Researcher: This site on the DUF3717 domain-containing protein from Burkholderia sets greasy strand residues among both acids and bases. A binder has to cover the nonpolar part while suiting the charges around it. What helps a helical, 73-residue minibinder do that?

The target sequence is MTDSSLTRLDALDIDTVVHRMQQDPGDIVFEQRVSIPEAEVLCCRYKGERFNVKFDLDYGVCVERVGKLSDEDIAEIVRWLAKEAG

The starting binder is MKEKKEETAEYIKEVFEKEFKIMLERFERRFIRFIKNGGGSGREIKRFLKRELKKLVILMENYEENMEIIFRA

Folding the sequences together gives this model.
Amino acid sequence: MTDSSLTRLDALDIDTVVHRMQQDPGDIVFEQRVSIPEAEVLCCRYKGERFNVKFDLDYGVCVERVGKLSDEDIAEIVRWLAKEAG
Amino acid sequence: MKEKKEETAEYIKEVFEKEFKIMLERFERRFIRFIKNGGGSGREIKRFLKRELKKLVILMENYEENMEIIFRA
């Protein structure tokens, strides 16, 4: 599950993810998109706790834990993101 | 109300600071690799530096834009 979901994340399109977060976010709250030359960072919350989705030119797409989110919470976020890729 | 905007600005500043440090580390590695591969002509060095420094300008401009968005009523 986790490995398959992580592989799907690299296929994500950031504009599509942002659009979905704004239209049908589920428990995810999109707050701000931070653009830098070599990465895009989506600053988000899940059930009040912060996390980021980073689209890195070199390293691909990953979920960065910031707040107090359990491994299960992260897995839920990854699954939510992976549905958009597949 | 103002406290939430300030909390968000502090977090976004932290995100930019982290990404700035990562960008500097990448710049250092690319520059060292460039030098170890024999460097380049003066024109090639100038292009390399211009490209890398432009990234810093863009980062600063994006930081200012994000701060404006956060504090816009």

Modeller: All structures and outcomes here are computed, not measured. Each trial mutates the template, meaning the best binder so far, and is compared with it.

Researcher: Trial 1 makes L59H and I70V, both in helix 2.

Modeller: Predicted binding is much weaker. Binder Leu59 rests against target Ile36, and Ile70 against target Gln32. A more polar histidine and a shorter valine may loosen that packing, but the variant has no reliable placement, so its contacts are unknown.

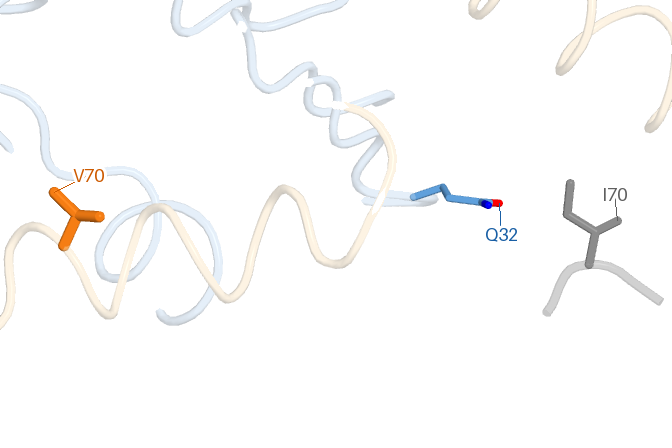
I70V near target Gln32, overlaid on the template's pose, with the old side chain gray, the new one orange and target residues blue. In every panel, a dashed line is a polar contact in that particular model; only those that persist from model to model count as bonds in the text.

Researcher: What about F16I with K55V?

Modeller: The pair is far inferior by the score. Binder Phe16 covers target Val34 and Ile36, while Lys55 lies against target Pro37 and forms a salt bridge with Glu38. Isoleucine offers less surface and valine has no charge, so either could be responsible.

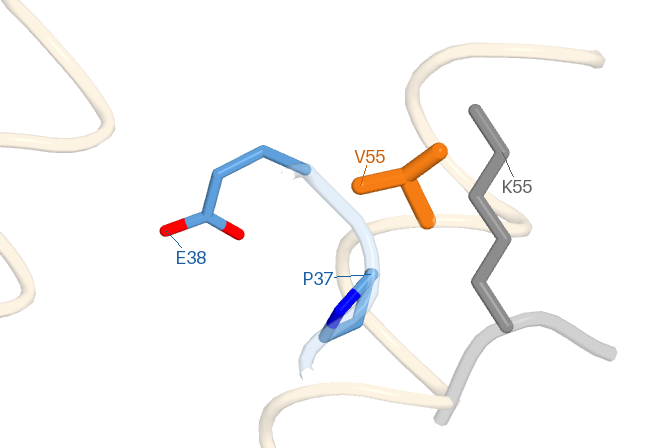
K55V beside target Pro37 and Glu38.

Researcher: Trial 3 changes helix 1 with Y11I and R29K.

Modeller: Predicted affinity is far lower. Binder Tyr11 touches target Cys43, Arg50 and Val66 and hydrogen-bonds to Asn52, whereas Arg29 only grazes target Tyr59. I suspect the short, branched isoleucine cannot fill the tyrosine's space, though it is not tested alone.

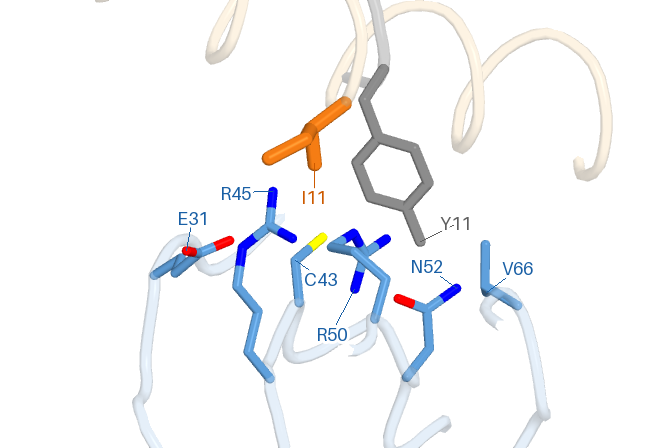
Y11I with target Cys43, Arg50, Asn52 and Val66.

Researcher: And E7D, T8R and N62Q?

Modeller: Predicted binding is stronger, and this becomes the template. Binder Asp7 keeps the salt bridges to target Arg45 and Arg50. Arg8, like the threonine, only brushes the target. Gln62 rests on target Ser35, losing the asparagine's hydrogen bond to that backbone, and binder Glu19 adds packing against target Lys54. These small shifts do not clearly explain the gain.

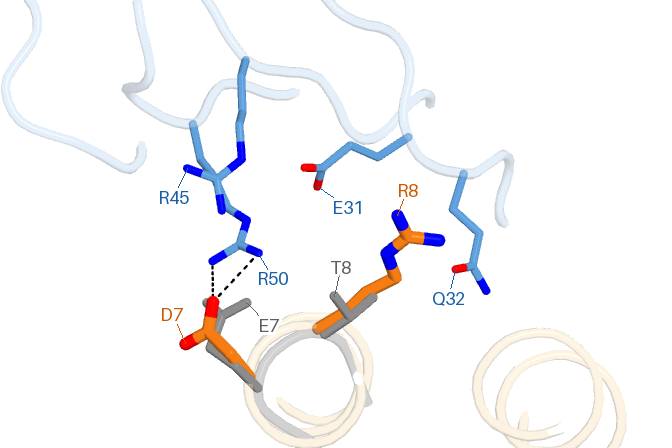
E7D and T8R near target Glu31, Gln32, Arg45 and Arg50.

Researcher: Trial 5 combines E3L, R8K, I12P and R30A.

Modeller: It is much less likely to bind, by the model. Binder Glu3, in a loop, has no lasting contact, and Arg8 has little. Ile12, however, meets target Gln32, Val34 and Cys43, and proline there could disrupt helix 1. Alanine also removes Arg30's salt bridge to target Glu38.

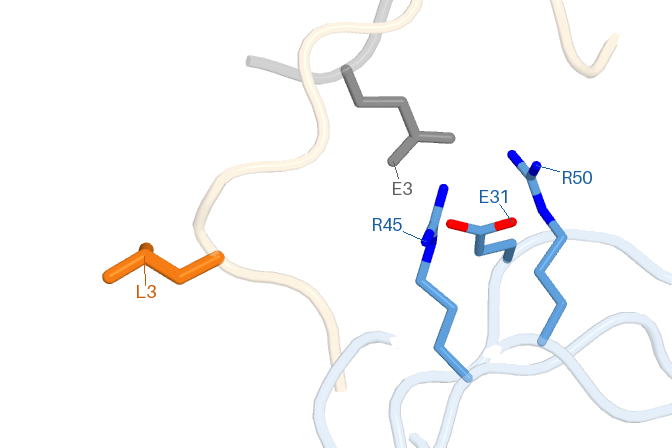
E3L near target Glu31, Arg45 and Arg50, overlaid on the template's pose.

Researcher: How do K55W, Q62L and I70H fare in helix 2?

Modeller: Predicted affinity is much lower, with no dependable pose. Tryptophan cannot replace binder Lys55's charge pairing with target Glu38. Leucine removes a polar group beside target Ser35, and histidine reshapes the contact with target Gln32. Their effects cannot be separated.

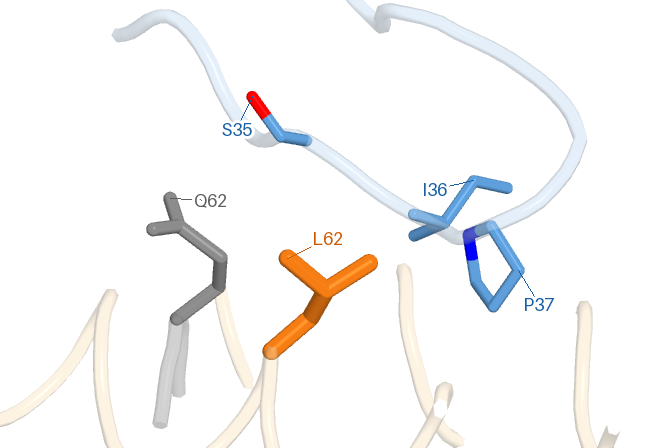
Q62L beside target Ser35, Ile36 and Pro37.

Researcher: Trial 7 brings D7E, R8E, Y11F and F34L.

Modeller: By the score, this is far inferior. Binder Glu7 simply restores the starting residue, and Phe34 has no regular target contact. Phe11 lacks the hydroxyl for bonding to target Asn52, while Glu8 puts an acid near target Glu31. Either might hurt, but neither is isolated.

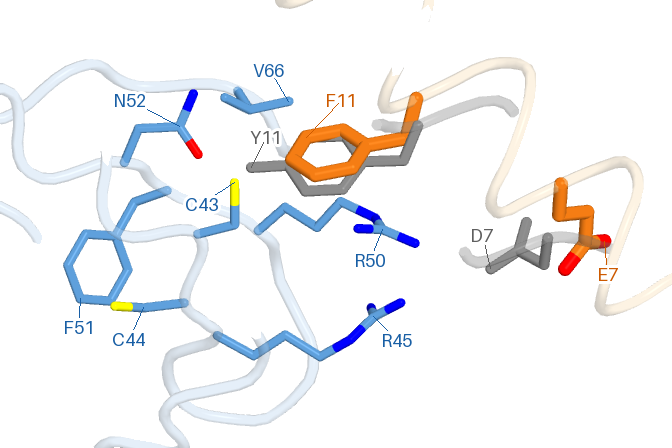
Y11F and D7E with target Cys43, Arg45, Arg50, Asn52 and Val66.

Researcher: What happens with R30Q and L59E?

Modeller: Predicted binding is far weaker. Neutral glutamine gives up binder Arg30's salt bridge to target Glu38. Leu59 only skims target Ile36 and Pro37 in this template, but a carboxylate may be costly beside those nonpolar residues.

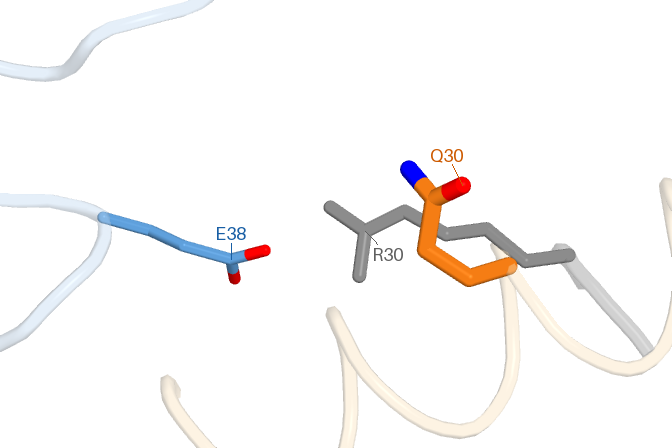
R30Q near target Glu38, overlaid on the template's pose.

Researcher: Trial 9 has E3W, E19M and I58F.

Modeller: The model makes it far less likely to bind. Binder Glu19 touches target Ile36 and pairs with Lys54, although it also sits near the like-charged Glu64. Methionine removes attraction and repulsion together. Phenylalanine may crowd target Pro37, where binder Ile58 rests, while position 3 has no settled contact to lose.

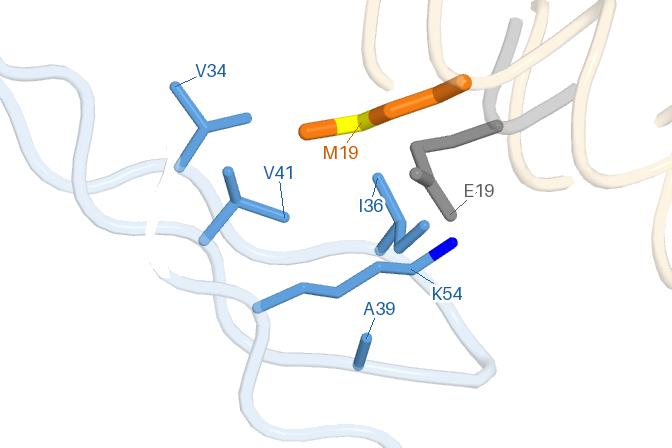
E19M among target Val34, Ile36, Val41 and Lys54.

Researcher: And R8Q, V15I and E19Y?

Modeller: Predicted affinity is again much lower. Binder Arg8 and Val15 touch the target only lightly, the valine near Val41, Cys43 and Asn52. Tyr19 adds bulk and forfeits the salt bridge to target Lys54, a loss shared with the previous trial and a plausible cause.

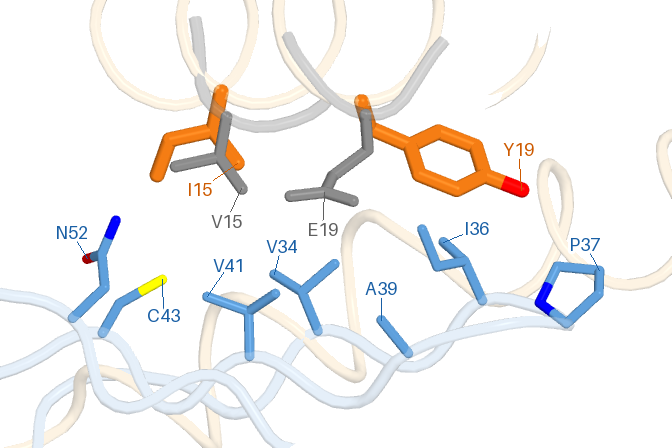
E19Y and V15I near target Val34, Ile36 and Val41, overlaid on the template's pose.

Researcher: Trial 11 makes K18T, E19K and Q62Y.

Modeller: Predicted binding is weaker by a wide margin. Threonine cannot keep binder Lys18's salt bridge to target Glu64, and Lys19 would put a positive charge near target Lys54. Tyr62 also brings a large ring beside target Ser35, so charge may not be the whole explanation.

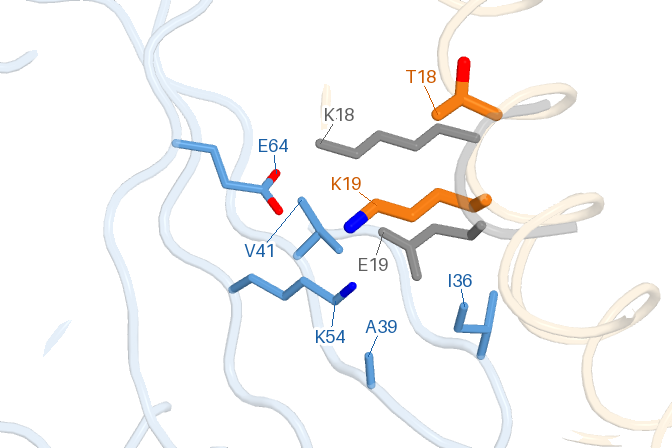
E19K and K18T near target Lys54 and Glu64, overlaid on the template's pose.

Researcher: What about R26Y, R30H and I58F?

Modeller: That combination is greatly inferior by the score. Binder Arg26 pairs with target Glu38 and Asp56, and Arg30 with Glu38. Tyrosine and a mostly neutral histidine would leave this acidic patch short of partners. The bulkier Phe58 beside target Pro37 may contribute too.

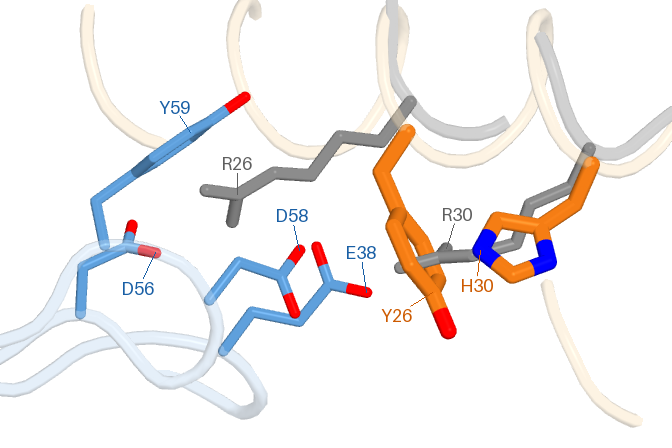
R26Y and R30H near target Glu38, Asp56, Asp58 and Tyr59, overlaid on the template's pose.

Researcher: Trial 13 pairs E14D with R26K.

Modeller: Predicted affinity is higher, so both mutations enter the template. Binder Lys26 keeps the salt bridges to target Glu38 and Asp56, adds one to Asp58, and lies against Asp58 and Tyr59. Position 14 stays without a consistent contact, so the flexible lysine is the likelier, though unproven, cause. Elsewhere, binder Glu3 gains a bridge to target Arg45, but Asp7 loses its bridges, Ile12 leaves target Cys43, and Glu19 nears the like-charged target Asp56.

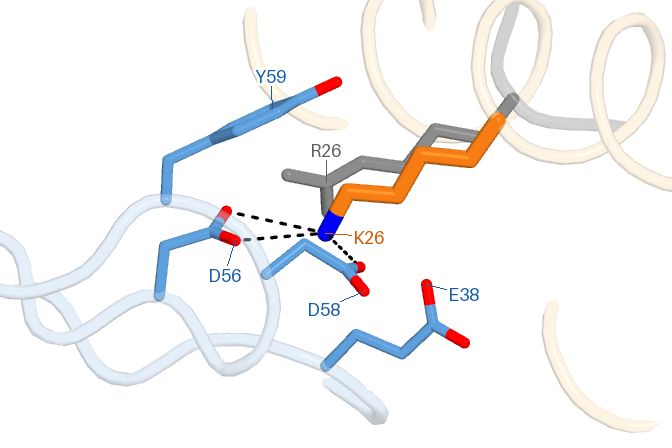
R26K with target Glu38, Asp56, Asp58 and Tyr59.

Researcher: How about Y11M, K18R, L59M and N66Y?

Modeller: This variant is more likely to bind, by the model, and becomes the template. Binder Met11 keeps contact with target Cys43 and Arg50 and reaches Glu31 and Gln32, giving up Val66 and the Asn52 hydrogen bond. That bond is evidently dispensable here. Arg18 retains the bridge to target Glu64 and now covers Val66.

In helix 2, Met59 settles against target Pro37. Binder Tyr66 trades a hydrogen bond with target Gln32 for packing on Val34 and a bond to the Ser35 backbone, which binder Gln62 now also bonds to. Binder Arg8 and Val15 gain packing, while Glu3 loses its salt bridges. Better coverage of the strands may explain the gain, but no single mutation can be credited.

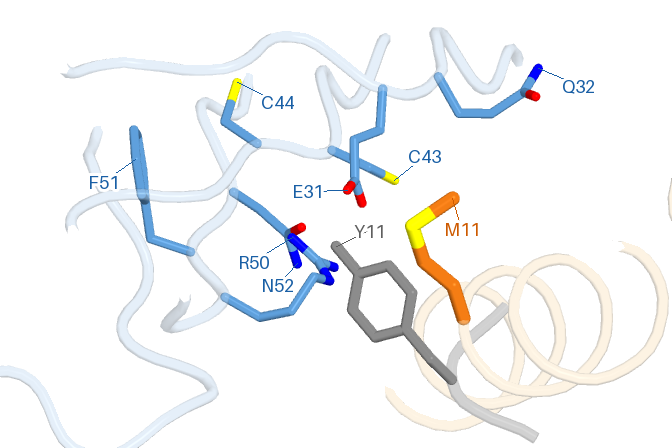
Y11M among target Glu31, Gln32, Cys43, Arg50 and Asn52.

Researcher: Trial 15 makes R18V, E19R, R29E and K55Y.

Modeller: Predicted binding is very much weaker. The mutations remove salt bridges from binder Arg18 to target Glu64, Glu19 to target Lys54, and Lys55 to target Glu38. Binder Arg29, which now rests on and hydrogen-bonds to target Tyr59, becomes an acid near the acidic patch. Poorly matched charges are a reasonable inference.

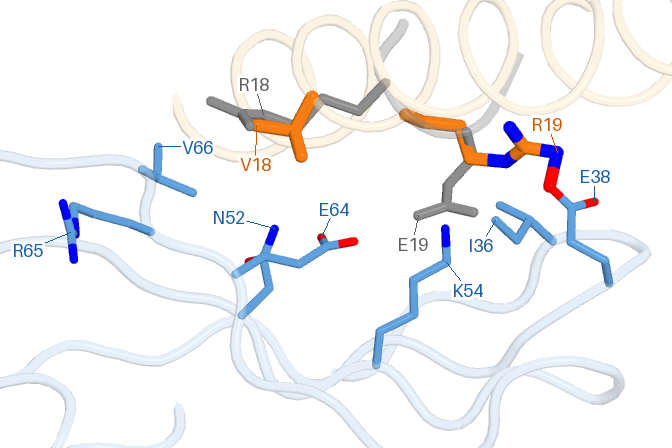
E19R and R18V near target Ile36, Lys54, Glu64 and Val66.

Researcher: And I12H, E19R, I22A and Y66K?

Modeller: By the score, it is far inferior, and the template stays. His12 alters the packing against target Gln32, Ala22 trims a marginal contact with target Lys54 and Tyr59, and Lys66 removes the ring on target Val34. Arg19 might seem suited to target Asp56 and Glu64, but it sacrifices the Lys54 pairing. Every replacement of binder Glu19 fares badly, though always alongside other mutations.

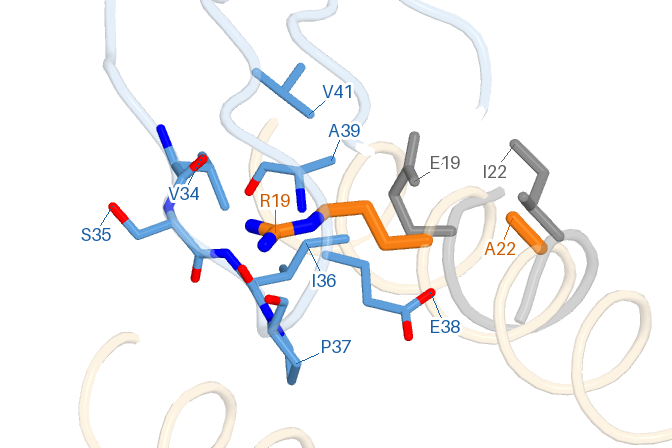
E19R and I22A near target Val34, Ile36 and Val41, overlaid on the template's pose.

Researcher: Which design comes out best overall?

Modeller: The one from trial 14, carrying E7D, T8R, Y11M, E14D, K18R, R26K, L59M, N62Q and N66Y. Its predicted affinity is far higher than the starting binder's, and its interface is modelled with confidence.

Its sequence is MKEKKEDRAEMIKDVFEREFKIMLEKFERRFIRFIKNGGGSGREIKRFLKRELKKLVIMMEQYEEYMEIIFRA

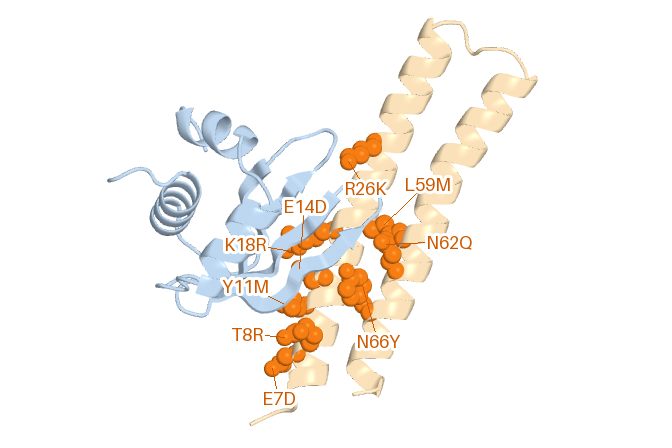
The final complex, with the target pale blue, the binder pale orange and side chains that differ from the start as orange spheres.

Researcher: So what does this target want from a binder?

Modeller: The predictions favor a nonpolar center with matched charges around it. Binder Val15 and Phe16 cover target Val34, with Val41 and Ile36 on either side, while Met11 and Ile12 extend the packing toward target Cys43 and Gln32. Binder Ile58 and Met59 rest on target Pro37, and Gln62 and Tyr66 offer hydrogen bonds to the target's Ser35 backbone.

For charge, they favor bases at binder positions 26, 30 and 55, facing the acidic patch around target Glu38, a base at 18 for target Glu64, and an acid at 19 for target Lys54. They disfavor variants that neutralize or reverse those charges, put proline in helix 1, or place phenylalanine at 58 or a polar residue at 59. Since every trial combines mutations, these preferences are inferences, best supported where a pattern recurs.